Side-chain swaps in an antibody against a DsrE family protein

The target is a DsrE family protein from Sphingosinicellaceae.

Target sequence: MPGLLLIVTDTGGERFNAAMELAAATAALGRPVALLLRGPAILDLARKPVADALSTLHELGAHIAACQTAMATHHLAADQLPDGVEPLGMIAFLSGRSDWQTLLI

Starting antibody Fv, numbered sequentially along each chain: VH: DVQLQQSGAELVRPGASVKLSCKASGYTVFFSSIHWVKQTPVHGLEWIGAIQFIKNKTAYSQKFKGKATKTADKSSSTAYMELRSLTSEDSAVYYCTIRELFYTYLHYWGQGTLVTVSS VL: DIVMTQSPKSMSMSVGERVTLSCKASENIDDYFSWYQQKPEQSPKLLIYGASNRFTGVPDRFTGSGSATDFTLTLSSVQAEDLADYYCGQIDKDPITFGAGTKLELK

Computed backbone of the complex, before any changes:
């Protein structure tokens, strides 16, 4: 079943909030969801509102990843990631998901 | 609009326990967490902790671990908080307040429940 | 824990005056910051979220500003119904913490 794939570039504002609500509802309805944070967005993983939203998605069965290139650029170690967030490169993240609906936010 | 209805005032003796309730009404409780806040004249507003309706995930302020236990029943949209081993320090107004999981603020507050612990 | 320091503790004002309340966070909380109003015998009510966004139904005489550690609530023209305690709060890190409050009184 093709899922919903989100690539997150910015965690600020209503667009991120709406995307998280959509992803959570999609996952709650049983559709596969995968989300990758990339670029400077990974720095917001330390903020409670962002971490809470991603933890909720993960508890609903979504796959949550932080871009390994971004982690290296911003010196973020894997043990600093919230529970349920996996370090992953973009190519590995997209593997097997080429027919998924993709949202860039 | 979401409304939070809290259980009535409690007058209890030291050493007892009390279980407070907070019922949410409205459309959006599925992705919501209920937060509990203690208010006293001496300490002001103190966050006790939260419980999410999805999967009953909890968080506690370190100060209140062991004092407070939270549960939730999503079929009735009701959160509960039990305070145990009550002392006069636990006399306060206790509020529940709601947060939508994807928002960064405490939207609506219940009317508060007065707990008085006296001999 | 993030300490939220409010000032002043209280102030007496006349109707129509401009009022400025301050809240300082002990560490950077970006804009994960809110202002609450509590009238006597009532529960807190959300006024401002995200440092500067008025919640639904809040009059436009209330203006929130600031980011990072320094936050301000401004009432452009105080009305009698604005006499209350005002609290700031942060939701950036657990535990959620609040300031000690500012009491606004009519002179």
């Amino acid at each position: 079943m093709p899922g919903l794939l989100l690539i997150v570039t910015d965690t600020g504002g209503e667009r991120f909030n709406a995307a998280m609500e959509l992803a959570a509802a999609t996952a709650a309805l049983g559709r596969p969801v995968a989300l990758l944070l990339r670029g400077p967005a990974i720095l917001d993983l330390a903020r409670k509102p962002v971490a809470d939203a991603l933890s909720t998605l993960h508890e609903l069965g979504a796959h949550i990843a932080a871009c390994q290139t971004a982690m290296a650029t911003h010196h973020l170690a894997a043990d600093q990631l919230p529970d349920g967030v996996e370090p992953l490169g973009m190519i590995a993240f997209l593997s097997g998901r080429s027919d998924w609906q993709t949202l860039l936010i | 609009d979401v409304q939070l209805q809290q259980s009535g005032a409690e007058l209890v003796r030291p050493g007892a326990s009390v279980k407070l309730s907070c019922k949410a009404s409205g459309y959006t409780v599925f992705f919501s967490s209920i937060h509990w806040v203690k208010q006293t004249p001496v300490h002001g507003l103190e966050w006790i902790g939260a419980i999410q309706f999805i999967k009953n995930k909890t968080a506690y302020s370190q100060k209140f671990k062991g004092k407070a236990t939270k549960t939730a029943d999503k079929s009735s949209s009701t959160a509960y908080m039990e305070l145990r081993s009550l002392t006069s320090e636990d006399s306060a107004v206790y509020y529940c307040t709601i947060r939508e999981l994807f928002y960064t603020y405490l939207h609506y507050w219940g009317q508060g429940t007065l707990v008085t612990v006296s001999s | 824990d993030i300490v939220m320091t409010q000032s002043p503790k209280s102030m007496s004002m006349s109707v129509g005056e401009r009022v400025t309340l301050s809240c300082k966070a002990s560490e950077n909380i970006d804009d994960y910051f809110s202002w609450y109003q509590q009238k006597p015998e009532q529960s807190p009510k959300l006024l401002i979220y995200g440092a500067s966004n008025r919640f639904t139904g809040v009059p436009d005489r209330f203006t929130g500003s600031g980011s990072a550690t320094d936050f301000t609530l401004t009432l452009s023209s105080v009305q009698a119904e604005d006499l209350a305690d005002y609290y700031c709060g942060q939701i950036d890190k657990d535990p959620i913490t609040f300031g000690a409050g500012t009491k606004l009184e009519l002179k």

All the structures and changes in binding here are computed predictions, not measurements.

The first variant combines F to N at heavy-chain position 31 with Y to F at light-chain position 32. Heavy-chain F31, in CDR-H1, rests on the target's helical A24 and A25, while light-chain Y32, in CDR-L1, lies against target R47 and P49. I'd call this pair a loser for predicted binding. The complex cannot be modelled reliably, so there are no new contacts to inspect. Losing either a hydrophobic ring or a hydroxyl could matter, and the two cannot be separated here.

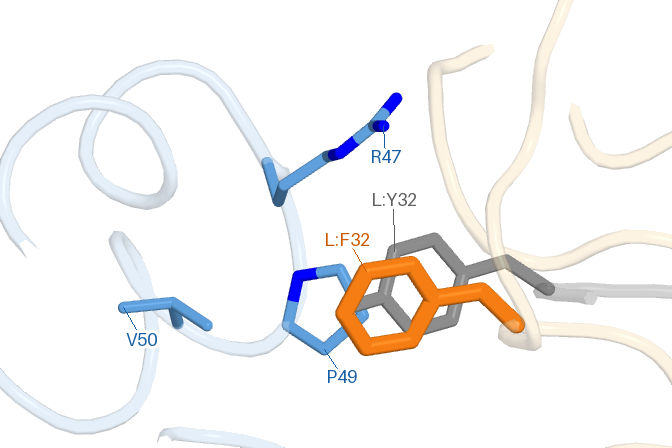
Y to F at light-chain position 32 near target R47, P49 and V50, with the old side chain gray, the new one orange and target residues blue. The close-ups each come from a single predicted structure, whose polar contacts are dashed; the text counts only contacts that most of the models share.

Next is L to Y at heavy-chain position 101 in CDR-H3, where the leucine touches target T56. For the binder carrying this swap, the predicted association is disfavored relative to the running best, still the starting design. No trustworthy binding geometry emerges. My guess is that a long, rigid ring fits poorly where leucine meets the target helix.

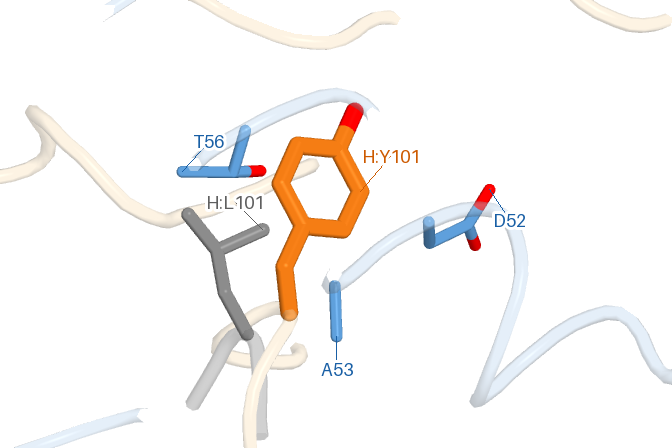
L to Y at heavy-chain position 101, with target D52, A53 and T56.

The third variant swaps F to Y at heavy-chain positions 30 and 102. F30 touches target A28, and F102 spreads over target M20, E21, A24, A53 and T56. These swaps are expected to leave the complex about as stable as before, and neither is kept. Heavy-chain Y30 meets target L60 instead. Heavy-chain Y102 holds on to target M20, E21 and A24, trading A53 and T56 for N17, while light-chain I91 slips off target K48. The added hydroxyls seem to redistribute contacts without a net gain.

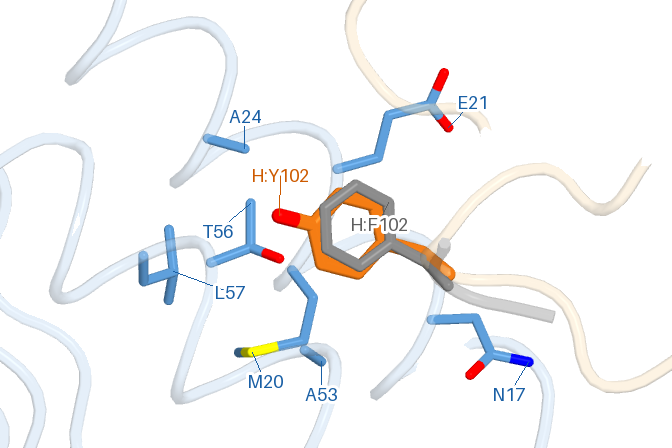
F to Y at heavy-chain position 102, with target N17, M20, E21, A24, A53, T56 and L57.

In CDR-H2, heavy-chain K57 hydrogen bonds to target S55 and forms a salt bridge with target E59. The binder is changed by K to R at this position. What follows for predicted binding is no net effect, so lysine stays. Arginine makes the same interactions, and heavy-chain F30 picks up target L60. Either positively charged hydrogen-bond donor appears to suit this spot.

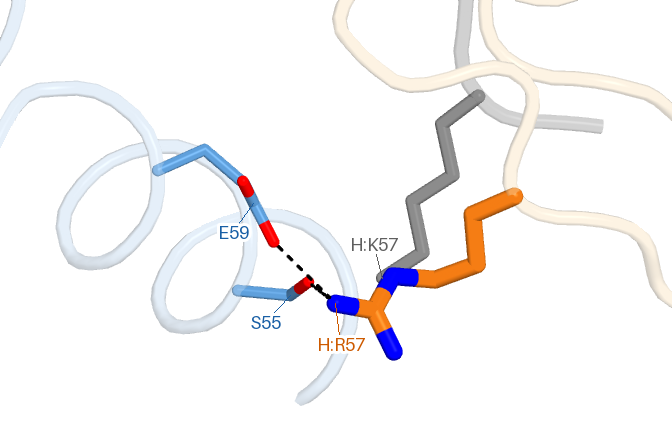
K to R at heavy-chain position 57, with target S55 and E59.

Then comes Y to K at heavy-chain position 103, a CDR-H3 residue that only grazes target E14 and E21. I'd call this swap neutral for predicted binding, and it is dropped. The lysine just brushes target E21, and heavy-chain F30 loses target A28. A positive charge near glutamates sounds attractive, but no salt bridge forms, which may be why it earns nothing.

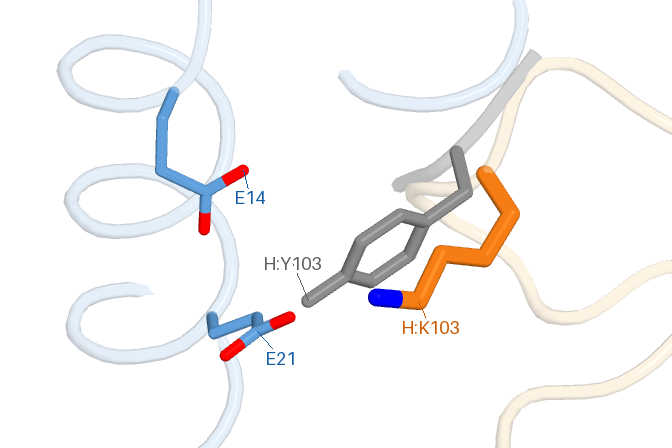
Y to K at heavy-chain position 103, with target E14 and E21.

The next swap is D to T at light-chain position 92 in CDR-L3. The aspartate sits against target R47 and forms a salt bridge with it, while its backbone hydrogen bonds to the backbone of target K48. With threonine, the predicted association is less favorable than for the running best. The binder's placement is too uncertain to read contacts from. Threonine cannot supply the negative charge, and its branched side chain might also disturb the backbone pairing.

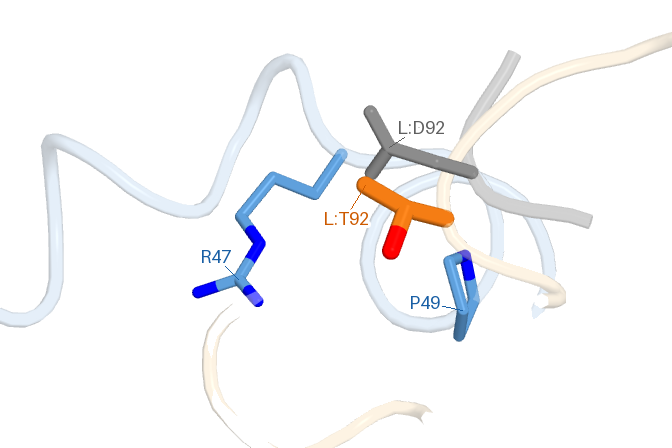
D to T at light-chain position 92, with target R47 and P49.

Another variant pairs I to L at heavy-chain position 54 with R to Y at heavy-chain position 99. I54, in CDR-H2, touches target L60. R99, in CDR-H3, forms a salt bridge with target D52 but also sits near the positive charge of target K48. Note that this pair is expected to strengthen the complex greatly, and it becomes the running best.

Heavy-chain L54 still touches target L60, and heavy-chain Y99 lies against target K48 and D52. Elsewhere, heavy-chain F30 gains target L60 and heavy-chain L101 gains target D52, while heavy-chain F102 loses target A53 and light-chain I91 loses its close contact with target K48. Plausibly, replacing charge repulsion with a ring against the lysine's hydrocarbon stem is worth more than the lost salt bridge. Neither swap is tested alone, though, so the credit belongs to the pair.

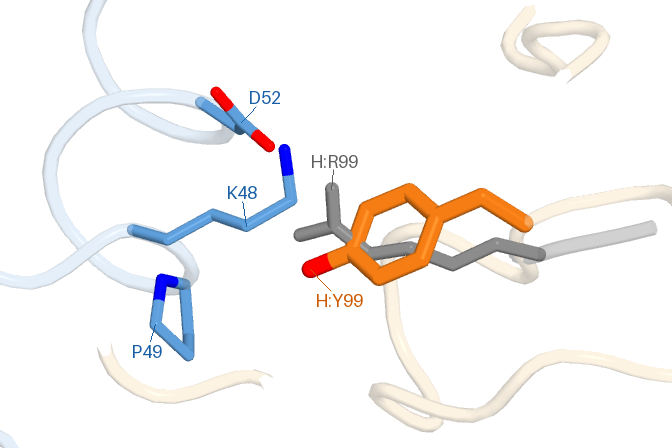
R to Y at heavy-chain position 99, with target K48, P49 and D52.

On that background, the binder is changed by T to A at heavy-chain position 104 and K to R at light-chain position 93. The CDR-H3 threonine touches target P49, and the CDR-L3 lysine sits near the like-charged target R47. The predicted result is no real change, and both are left behind. Alanine still reaches the proline, and arginine keeps the same charge pairing, so the local chemistry looks much as it did.

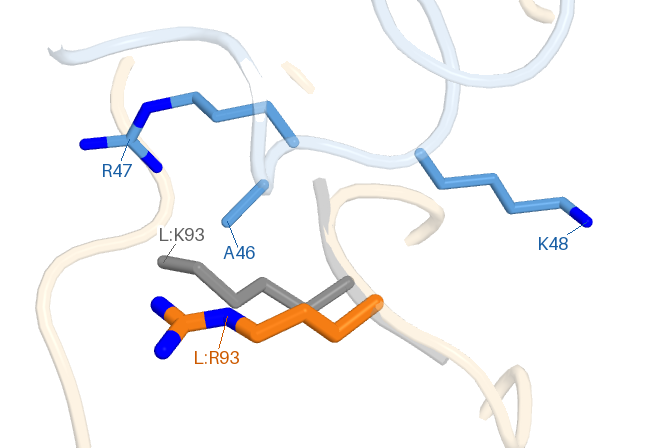
K to R at light-chain position 93, with target A46, R47 and K48.

Next is I to T at light-chain position 91, where the CDR-L3 isoleucine now makes only glancing contact with target K48 and P49. I'd call this one a loser for predicted binding. Threonine skims the same residues, and light-chain D94 ends up near the like-charged target D52. That repulsion may contribute, or isoleucine may support the loop's shape, but the direct contacts don't explain the loss.

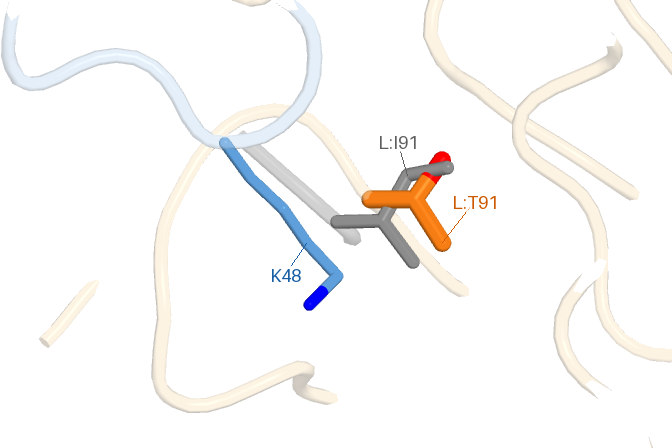
I to T at light-chain position 91, with target K48.

The following variant combines Y to H at heavy-chain position 99 with Y to L at light-chain position 32. The heavy-chain tyrosine covers target K48 and D52, and the light-chain one covers target R47 and P49. For this binder, the predicted association is strongly disfavored relative to the running best. The histidine only brushes target D52, and the leucine keeps just target P49. Heavy-chain F31, heavy-chain F102 and light-chain I91 gain contacts with target T56, A53 and K48, respectively, without making up the difference. I suspect the loss of large rings against the target's basic side chains, though I can't apportion the blame.

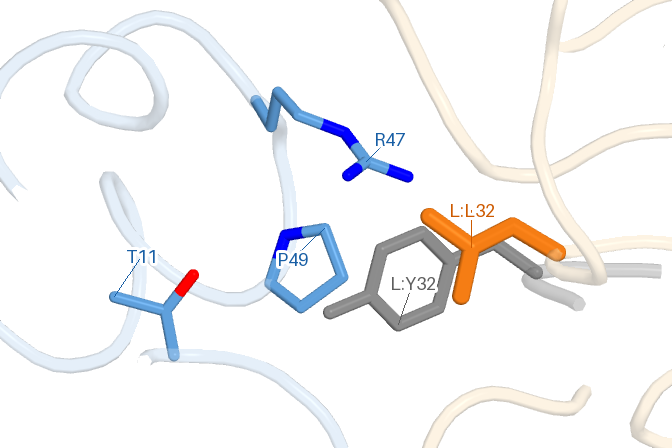
Y to L at light-chain position 32, with target T11, R47 and P49.

Then Y to I at light-chain position 32 is tried alone, replacing the ring that touches target R47 and P49. This swap is expected to weaken the complex. Isoleucine keeps the proline but misses the arginine. Light-chain D30 also stops resting against target R47, although light-chain I91 regains target K48. As with leucine, the likely shortcoming is that a short aliphatic group cannot offer arginine the broad face that tyrosine does.

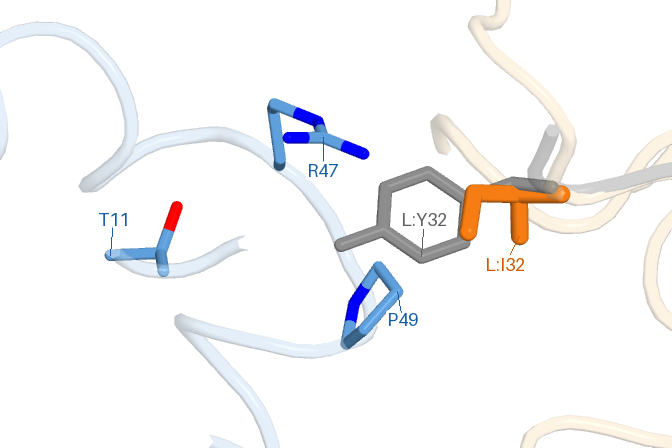
Y to I at light-chain position 32, with target T11, R47 and P49.

The binder is next changed by F to L at heavy-chain position 31 and D to E at light-chain position 92. In the running best, the phenylalanine touches target A24, A28 and L60, while the aspartate has its salt bridge to target R47 and backbone bond to target K48. What follows for predicted binding is a large impairment. Leucine only skims target A24, T56 and L60. Glutamate preserves the salt bridge and backbone bond, but light-chain D30 loses its snug contact with target R47. Looser hydrophobic contact, a longer acid disturbing its neighbors, or both could be responsible.

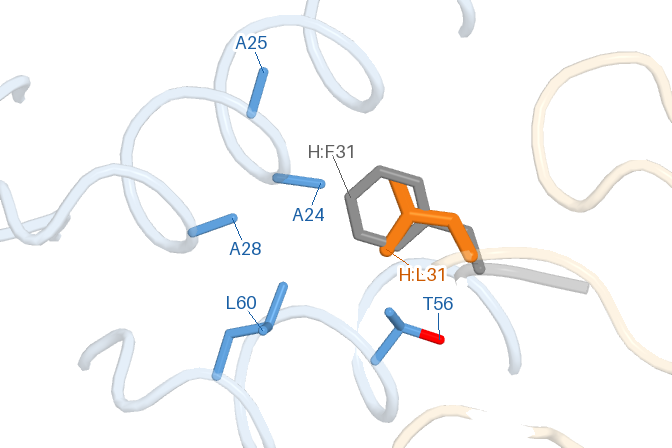
F to L at heavy-chain position 31, with target A24, A25, A28, T56 and L60.

Another variant makes T to S at heavy-chain position 104, beside target P49. I'd call it neutral for predicted binding, so threonine stays. Serine keeps the proline contact, as alanine did, suggesting that any of these small side chains will do.

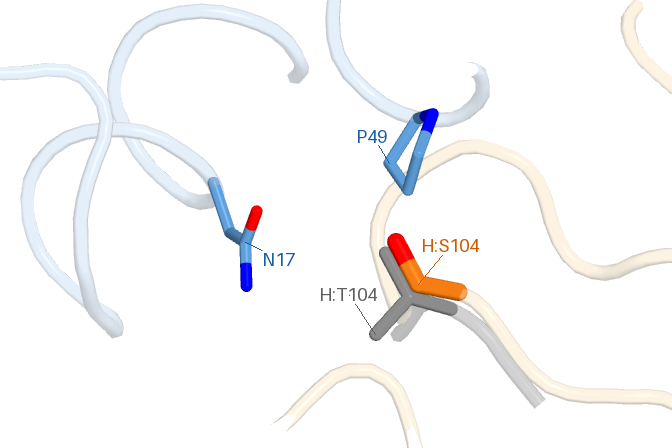
T to S at heavy-chain position 104, with target N17 and P49.

Next, F to H at heavy-chain position 31 replaces the ring lying on target A24, A28 and L60. The predicted association is on par with the running best, which stays as it is. Histidine makes only faint contact with target T56, so the contacts don't explain this tolerance. It does warn against blaming the earlier asparagine and leucine results simply on lost hydrophobic contact, since both came with a light-chain swap.

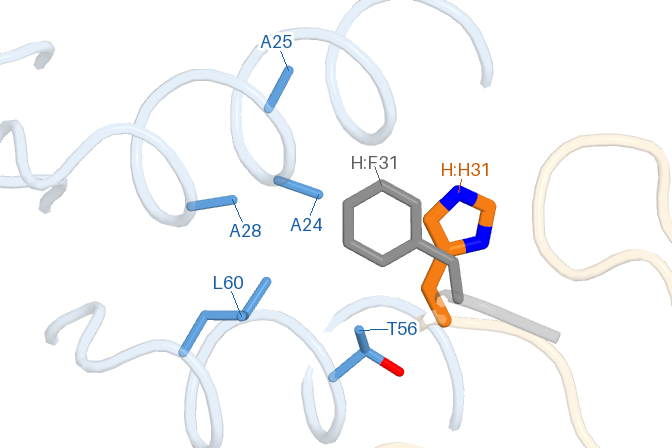
F to H at heavy-chain position 31, with target A24, A25, A28, T56 and L60.

Then comes D to R at light-chain position 30 in CDR-L1, where the aspartate rests against target R47 and forms a salt bridge with it. Note that this swap is expected to strengthen the complex, and it becomes the running best. The arginine hydrogen bonds to target loop residue T11, including its backbone, and forms a salt bridge with target D44. It still lies against target R47 despite their like charges, and heavy-chain F31 gains target T56. Its reach probably brings in enough new partners to outweigh the repulsion.

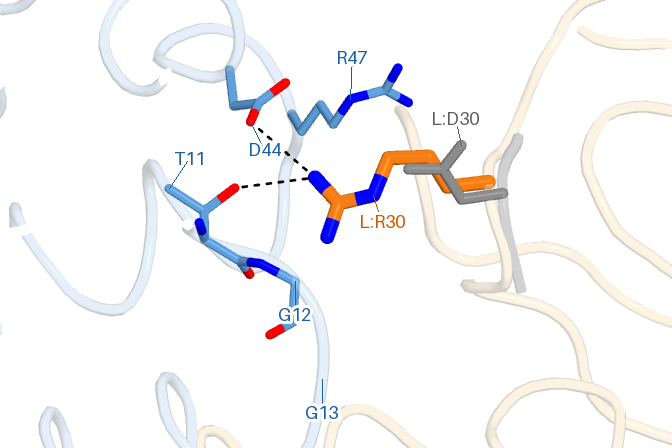
D to R at light-chain position 30, with target T11, G12, G13, D44 and R47.

The overall best carries I to L at heavy-chain position 54, R to Y at heavy-chain position 99 and D to R at light-chain position 30. It is predicted to bind far better than the start, with a confidently modelled interface.

Final sequence: VH: DVQLQQSGAELVRPGASVKLSCKASGYTVFFSSIHWVKQTPVHGLEWIGAIQFLKNKTAYSQKFKGKATKTADKSSSTAYMELRSLTSEDSAVYYCTIYELFYTYLHYWGQGTLVTVSS VL: DIVMTQSPKSMSMSVGERVTLSCKASENIRDYFSWYQQKPEQSPKLLIYGASNRFTGVPDRFTGSGSATDFTLTLSSVQAEDLADYYCGQIDKDPITFGAGTKLELK

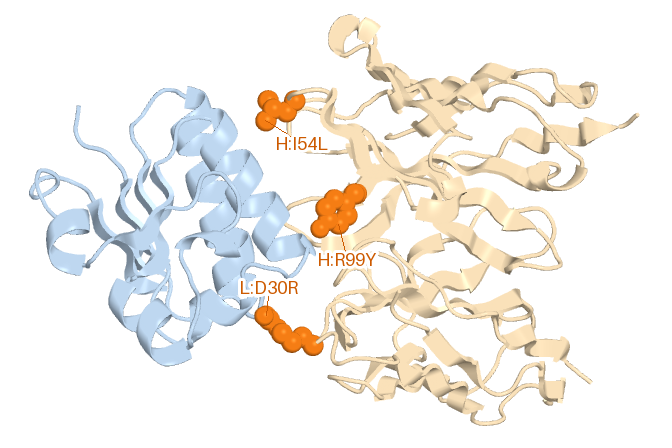
The whole final complex, with the target pale blue, the binder pale orange and side chains that differ from the start as orange spheres.

Around target R47, K48 and P49, the predictions favor tyrosines at light-chain 32 and heavy-chain 99 (the latter introduced with heavy-chain L54), aspartate at light-chain 92 and isoleucine at light-chain 91. They also favor a long, positive side chain at light-chain 30 that reaches target T11 and D44. Light-chain D94 and I96 contact target K48 but remain untested.

Along the target's helices, the modelled interface uses rings at heavy-chain 31 and 102, leucine at heavy-chain 101, lysine or arginine at heavy-chain 57 for target S55 and E59, and a small residue at heavy-chain 104. The predictions argue against aliphatic replacements for light-chain Y32, threonine at light-chain 91 or 92, and tyrosine at heavy-chain 101. They also caution against protecting every salt bridge, since both predicted improvements give one up while making other contacts.